Client: The target is a YCII-related domain-containing protein.

Target sequence: MKYLCQVWFDGTTLDVMTKEEKYKLDSDSLGYDRDLMASGNMIHAEALQSPSSAVTVRVRNGETSVTDGPFIETKEYLGGFILIEAKDLNDAIRIAAGIPLAKLGAIEVRPIYSFGPDV

Starting minibinder: SEEEKDKLAREYIKEQIENLKEFLRLKKEGASIEEMQKVLDKMEKIHDEMHELFLDDEFTGAAFKAFAAAVNGQSVEEAIEALEYLLANR

Computed backbone of the complex, before any changes:
């Protein structure tokens, strides 16, 4: 079953980190992603640029509007995601808890919608 | 020297390109996880050595992004192209 692990964190926490601390966090993060690849849990992961690079697009009555910034203006922001293959939600939670950034922010785990017959 | 560091950084990038090509070949051949891990060891070591030697940040960052592409299920082909572009335009 597929789950999206959304990595949220407070940018001010990262801003006070030293260059060496950021290097270690990045190395630990890729080391964990490497472990997920080896166990067959890794599907795809991306890091996102800061919310200052975001735009929000809406279409209403055939009219397109574009607003600078993320849709939700919060102190914590979406910094990246990891798409995983996991046995069930409990397995996905175990995987999410190992993400190094889980200690500095939060991992929102969401099942991927599956088309097909429901029960 | 700065010139010696630039030359070394370029040699590391060339090696990383060869590691990406090997990773792609092994993936297409359905190689074992163990074989793939050996190539990943080489790729990670390149970034670590470039960091330890305080080589150019753009080259060092590119070597890291190349390793990230392999482990994050991103396009290895695009990672190869990005490194080739960097060598040609820096």
């Amino acid at each position: 079953m597929k789950y999206l692990c959304q990595v949220w964190f407070d940018g001010t926490t990262l801003d006070v980190m030293t260059k060496e601390e950021k290097y270690k966090l990045d190395s630990d993060s890729l080391g964990y992603d490497r472990d997920l690849m080896a166990s067959g849990n890794m599907i795809h992961a991306e890091a996102l640029q800061s919310p200052s690079s975001a735009v929000t697009v809406r279409v209403r009555n055939g009219e397109t509007s574009v607003t600078d910034g993320p849709f939700i203006e919060t102190k914590e922001y979406l910094g990246g995601f990891i798409l995983i293959e996991a046995k069930d939600l409990n397995d996905a939670i175990r995987i999410a808890a190992g993400i190094p950034l889980a200690k500095l922010g939060a991992i929102e785990v969401r099942p991927i919608y599956s088309f097909g017959p429901d029960v | 020297s700065e010139e010696e560091k630039d030359k070394l950084a370029r040699e590391y990038i060339k090696e990383q390109i060869e590691n990406l090509k090997e990773f792609l070949r092994l993936k297409k051949e359905g190689a074992s996880i163990e074989e793939m891990q050996k190539v990943l060891d080489k790729m990670e070591k390149i970034h670590d050595e470039m960091h330890e030697l305080f080589l150019d940040d753009e080259f060092t960052g590119a070597a890291f992004k190349a390793f990230a592409a392999a482990v994050n299920g991103q396009s290895v082909e695009e990672a190869i192209e990005a490194l080739e572009y960097l060598l040609a335009n820096r």

Consultant: The structures and binding outcomes here are all predictions, with no affinity measurements behind them.

Client: What do His47→Phe and Gln74→Ser do to the binder?

Consultant: The calculation disfavors them, so the starting design stays. Phe47 lies against target Tyr23, as histidine does. In the binder's loop, Ser74 keeps a hydrogen bond to target Glu46 but loses glutamine's packing against target His44 and Glu46 and its bond to the target's Ala45 backbone. Serine may be too short, though either mutation could be responsible.

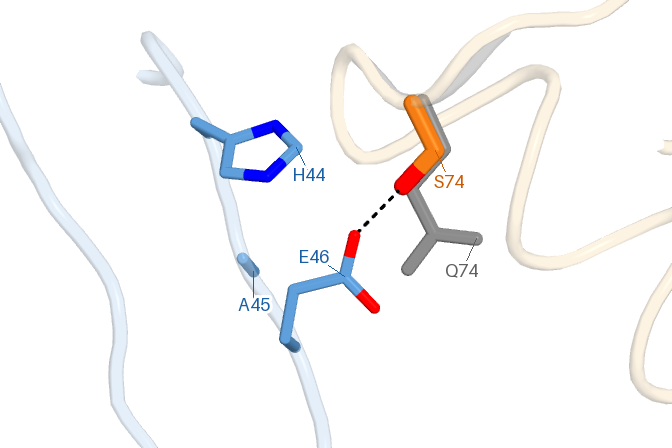
Gln74→Ser beside target His44, Ala45 and Glu46, with the old side chain gray, the new one orange and target residues blue. These views use one predicted model apiece and draw its polar contacts as dashes; the discussion ignores those that don't recur across predictions.

Client: And Phe64→Tyr with Gln74→Phe?

Consultant: Binding is far less likely, by the model, and both are dropped. Originally, Phe64 in binder helix 3 rests on target Asp26 and Leu30. Tyrosine adds a hydroxyl there, while Phe74 cannot form glutamine's side-chain hydrogen bonds. Either might hurt, but the binder cannot be placed reliably.

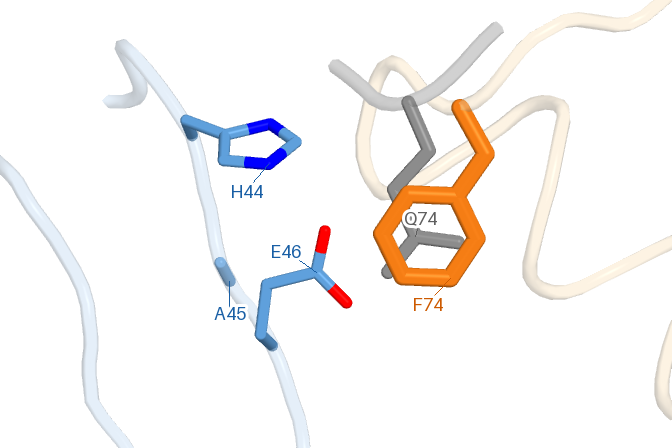
Gln74→Phe with target His44, Ala45 and Glu46.

Client: What about Gln37→Glu with Gly73→Leu?

Consultant: The pair is expected to reduce affinity and is not kept. Glu37 in binder helix 2 turns a hydrogen bond with target Arg34 into a salt bridge, and Leu73 in the loop reaches target Met42. However, binder Phe23 and Met36 lose contact with target Met37, which may outweigh those gains.

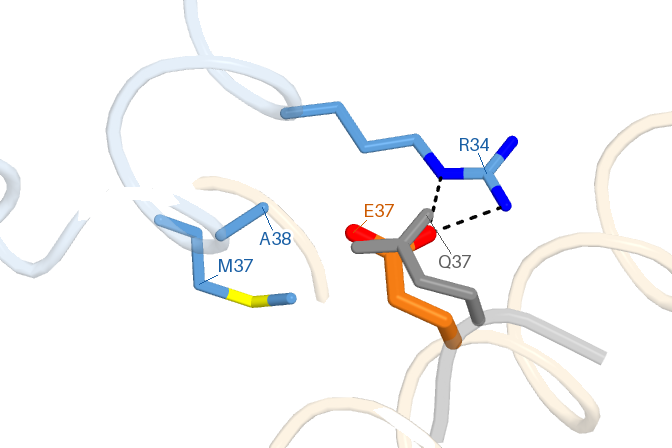
Gln37→Glu near target Arg34, Met37 and Ala38.

Client: How do Glu44→Ile and Phe64→Leu fare?

Consultant: They are strongly disfavored by the calculation, so neither stays. Isoleucine removes a salt bridge from binder helix 2 to target Arg34, and leucine replaces the ring lying on target Asp26 and Leu30. No dependable arrangement emerges, and the two effects cannot be separated.

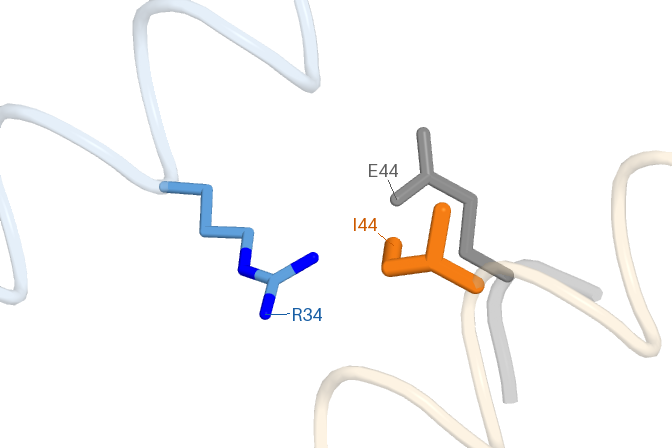
Glu44→Ile laid onto the earlier design's pose, beside target Arg34.

Client: Ile33→Phe together with Gly73→Tyr?

Consultant: Expected affinity falls sharply, leaving the start as the best design so far. Phe33 in binder helix 2 touches target Met37 as well as Ala38. Tyr73 keeps the backbone bond to target His44 and adds packing against target Met37 and Met42, while binder Met36 loses that Met37 contact. Two new rings may crowd this patch.

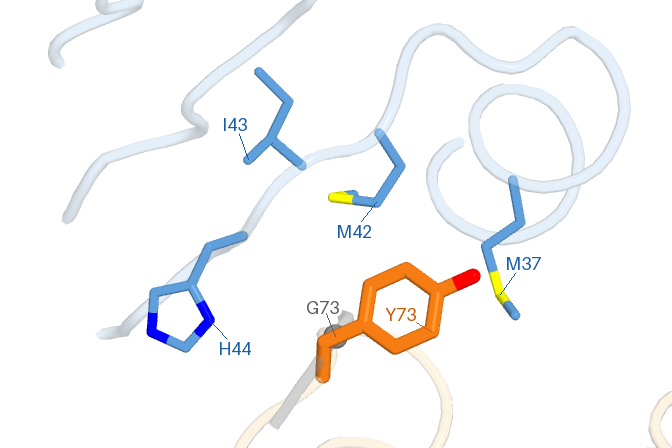
Gly73→Tyr among target Met37, Met42, Ile43 and His44.

Client: What does Phe23→Val do alone?

Consultant: It makes binding much less likely, by the model, and is discarded. Phe23 reaches from binder helix 1 to target Met37. Valine is probably too small to span that gap or support the binder's own packing, although the resulting complex is too uncertain to show this.

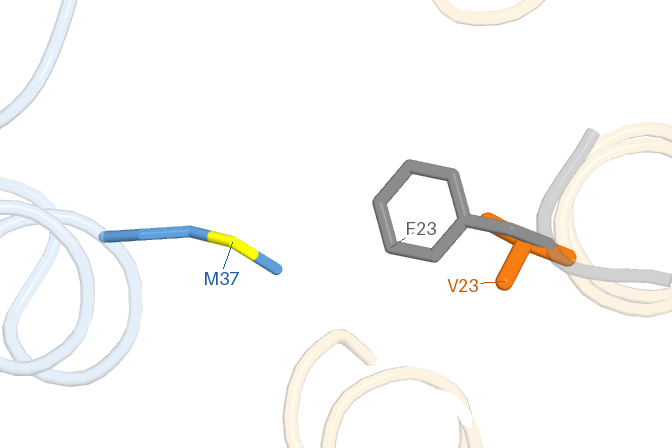
Phe23→Val laid onto the earlier design's pose, beside target Met37.

Client: And Phe64→Ile plus Asn72→Val?

Consultant: The calculation heavily disfavors this design, so it is set aside. Binder Asn72, at the end of helix 3, normally shares a backbone hydrogen bond with target Ala45; the new contacts are uncertain. Both replacements are beta-branched, which could strain the helix, and losing the ring over target Leu30 may also matter.

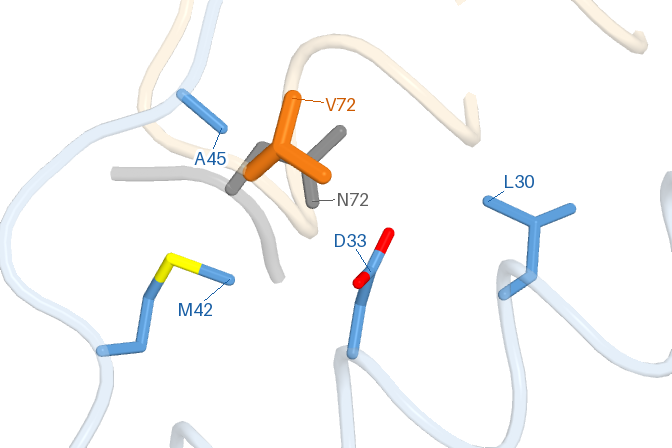
Asn72→Val with target Leu30, Asp33, Met42 and Ala45.

Client: How about Gln37→Glu by itself?

Consultant: Predicted affinity is about the same, so glutamine stays. The salt bridge to target Arg34 forms again, while binder Met36 slips off target Met37. This points to Gly73→Leu as the liability in their earlier pairing.

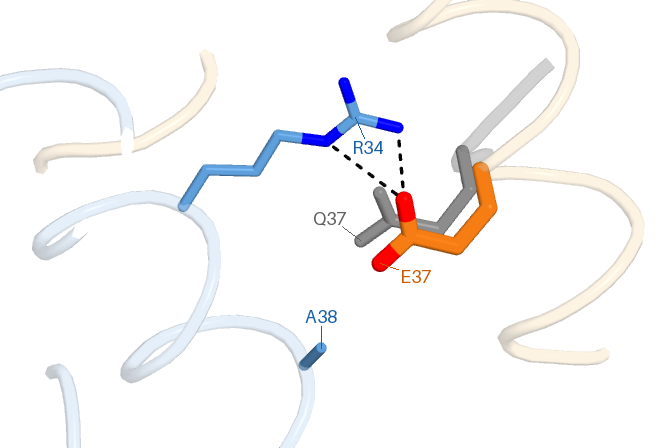
Gln37→Glu beside target Arg34 and Ala38.

Client: What happens with His47→Val?

Consultant: It is expected to enhance affinity and gives the best design so far. Histidine in binder helix 2 leans on target Tyr23, whereas valine only grazes it, and binder Phe64 now meets that tyrosine. The smaller side chain may let those rings settle together.

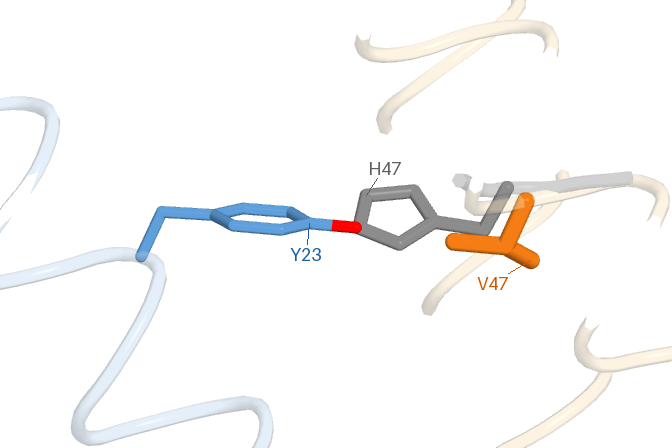
His47→Val beside target Tyr23.

Client: On that background, what about Glu44→Leu?

Consultant: The calculation has no clear preference, and glutamate stays. Leu44 gives up the salt bridge and hardly reaches target Arg34. Binder Gln37 gains packing against that arginine, while binder Val71 loses target Leu30. This particular bridge therefore seems dispensable.

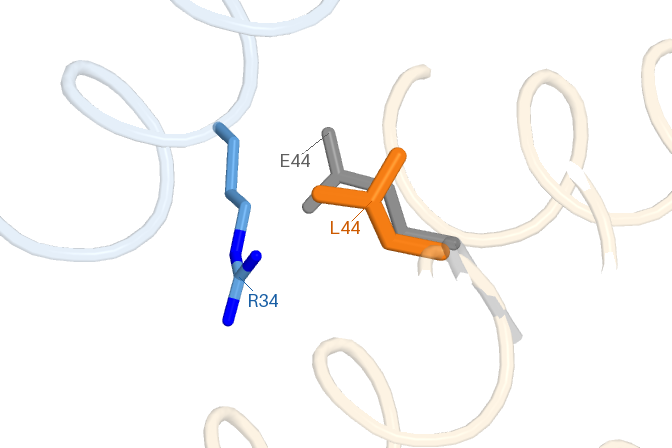
Glu44→Leu beside target Arg34.

Client: Phe64→His with Gln74→Lys?

Consultant: By the model, this design is far less likely to bind, so both are rejected. His64 only brushes target Asp26 and Leu30 and loses target Tyr23. Lys74 forms a salt bridge with target Glu46 but gives up the target's His44 and Ala45. The charge pair plausibly cannot repay the lost packing and hydrogen bonding.

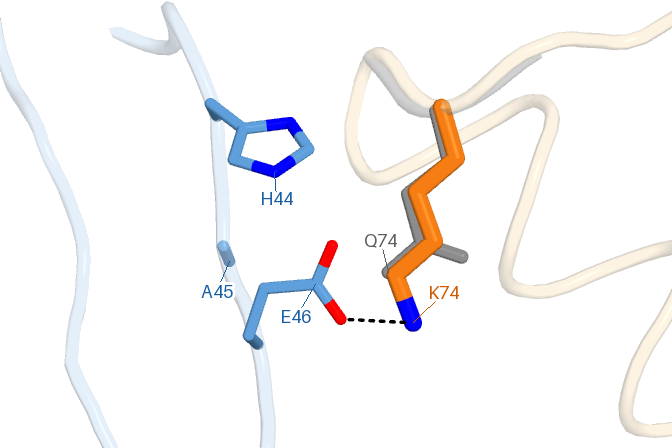
Gln74→Lys with target His44, Ala45 and Glu46.

Client: And Met36→Leu with Phe54→Asp?

Consultant: The calculation favors them, and both join Val47 in the best design so far. Leu36 in binder helix 2 preserves the contact with target Met37. In a binder loop, Phe54 has no steady target partner, but aspartate forms a salt bridge with target Lys19. Binder Asp48 also gains a hydrogen bond to target Tyr23, which binder Phe64 leaves. The new bridge is a plausible cause, though neither mutation is tested alone.

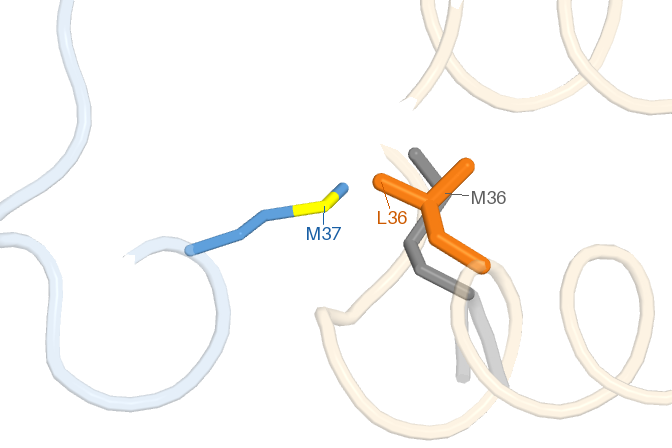
Met36→Leu beside target Met37.

Client: What comes of Val71→Leu and Gly73→Leu?

Consultant: A large loss of affinity is expected, and neither is retained. Val71 in binder helix 3 nestles among target Leu30, Asp33 and Arg34, while the Gly73 backbone bonds to target His44. Extra bulk may obstruct this close approach, but there is no trustworthy structure to confirm it.

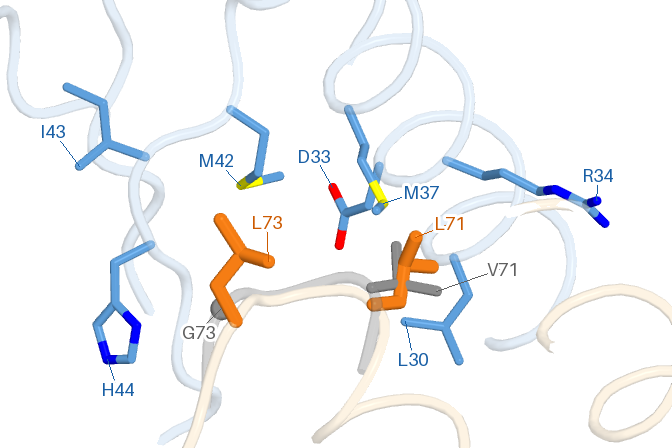
Val71→Leu and Gly73→Leu among target Leu30, Asp33, Arg34, Met42 and His44.

Client: Gln37→Glu combined with Lys65→Gln?

Consultant: Modelled binding is essentially unchanged, so neither is adopted. Glu37 again pairs with target Arg34, while binder Phe23, Ile33 and Leu36 lose touch with target Met37. Position 65 in binder helix 3 has no lasting target contact either way. The contacts alone do not explain the even result.

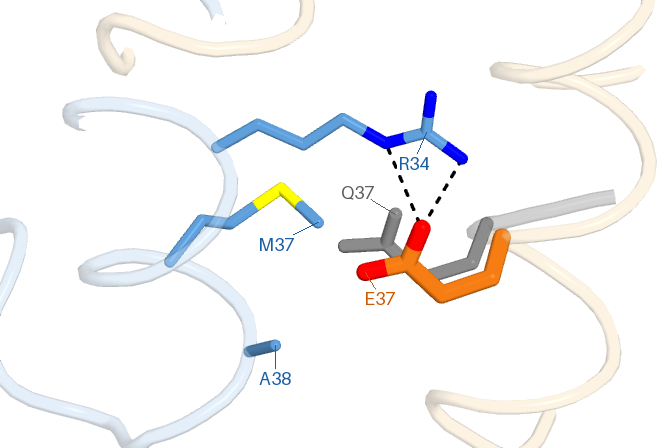
Gln37→Glu with target Arg34, Met37 and Ala38.

Client: How about Val47→His with Phe67→Glu?

Consultant: This design is more likely to bind, by the model, and becomes the best design so far. The restored His47 hydrogen-bonds to target Tyr23, where valine offers only packing. Glu67 in binder helix 3 keeps phenylalanine's contact with target Leu30 and swaps packing against target Arg34 for a salt bridge. Glutamate's nonpolar stem and charged tip seem suited to those neighbors, but the credit belongs to the pair.

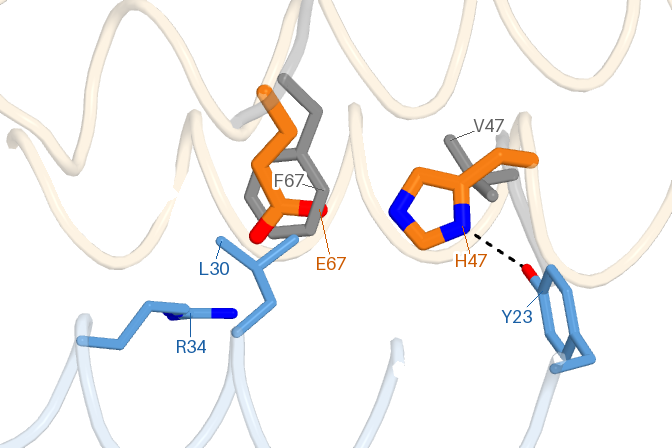
Phe67→Glu and Val47→His with target Tyr23, Leu30 and Arg34.

Client: And Leu40→Phe with Gln74→Gly?

Consultant: They are disfavored by the calculation and left out. Phe40 in binder helix 2 touches target Arg34 and Met37 as leucine does, but binder Phe23 and Leu36 lose that methionine. Gly74 forfeits the hydrogen bonds to target Ala45 and Glu46. Crowding, a looser loop or both could be responsible.

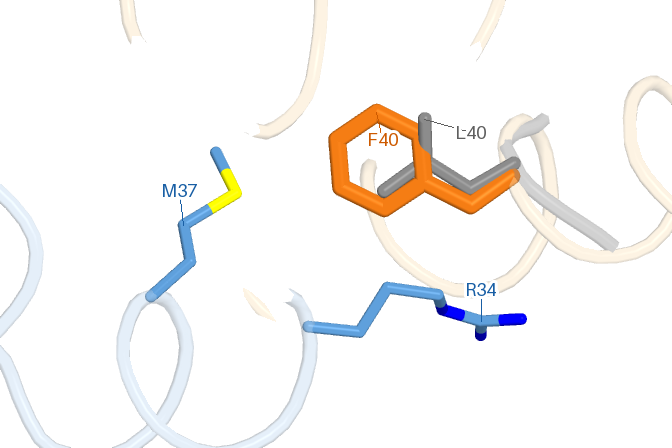
Leu40→Phe beside target Arg34 and Met37.

Client: What does Gln37→Asn do?

Consultant: It leaves expected affinity about level, so glutamine remains. The shorter amide still hydrogen-bonds to target Arg34, though no longer to its backbone, and binder Phe23 and Leu36 lose contact with target Met37. This binder position appears to tolerate several polar side chains.

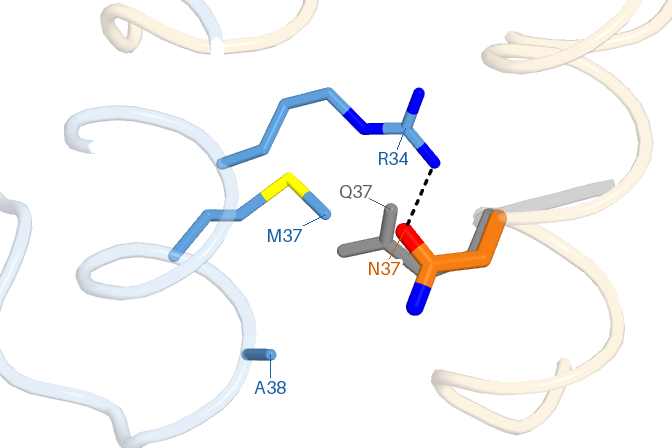
Gln37→Asn near target Arg34, Met37 and Ala38.

Client: Which design is best overall?

Consultant: The one carrying Met36→Leu, Phe54→Asp and Phe67→Glu, with position 47 back to histidine. The calculation strongly favors it over the start, and its interface is predicted with confidence.

Final sequence: SEEEKDKLAREYIKEQIENLKEFLRLKKEGASIEELQKVLDKMEKIHDEMHELDLDDEFTGAAFKAEAAAVNGQSVEEAIEALEYLLANR

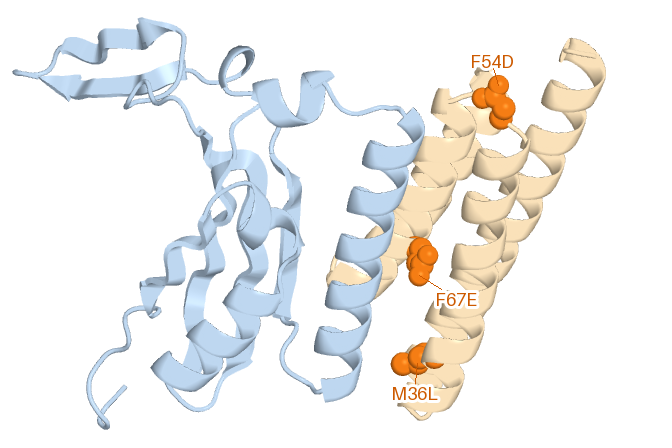
The final complex, with the target pale blue, the binder pale orange and side chains that differ from the start as orange spheres.

Client: What does this target want from a binder?

Consultant: The predictions favor a hydrophobic center with matching charges around it. Binder Phe23, Ile33, Leu36 and Leu40 surround target Met37, while binder Phe64 and Val71 cover target Leu30. Acidic side chains at binder positions 41, 44 and 67 meet target Arg34, although 44 tolerates leucine, and those at 54 and 57 meet target Lys19.

Hydrogen bonds complete the edges. Binder His47 and Asp48 engage target Tyr23, though valine also serves at 47. Binder Asn72, Gly73 and Gln74 hold the target strand from His44 to Glu46.

The predictions argue against shrinking binder Phe23, adding bulk at Gly73, or replacing Phe64 or Gln74. Only the Phe23 warning rests on a single mutation; the others are inferred from paired changes.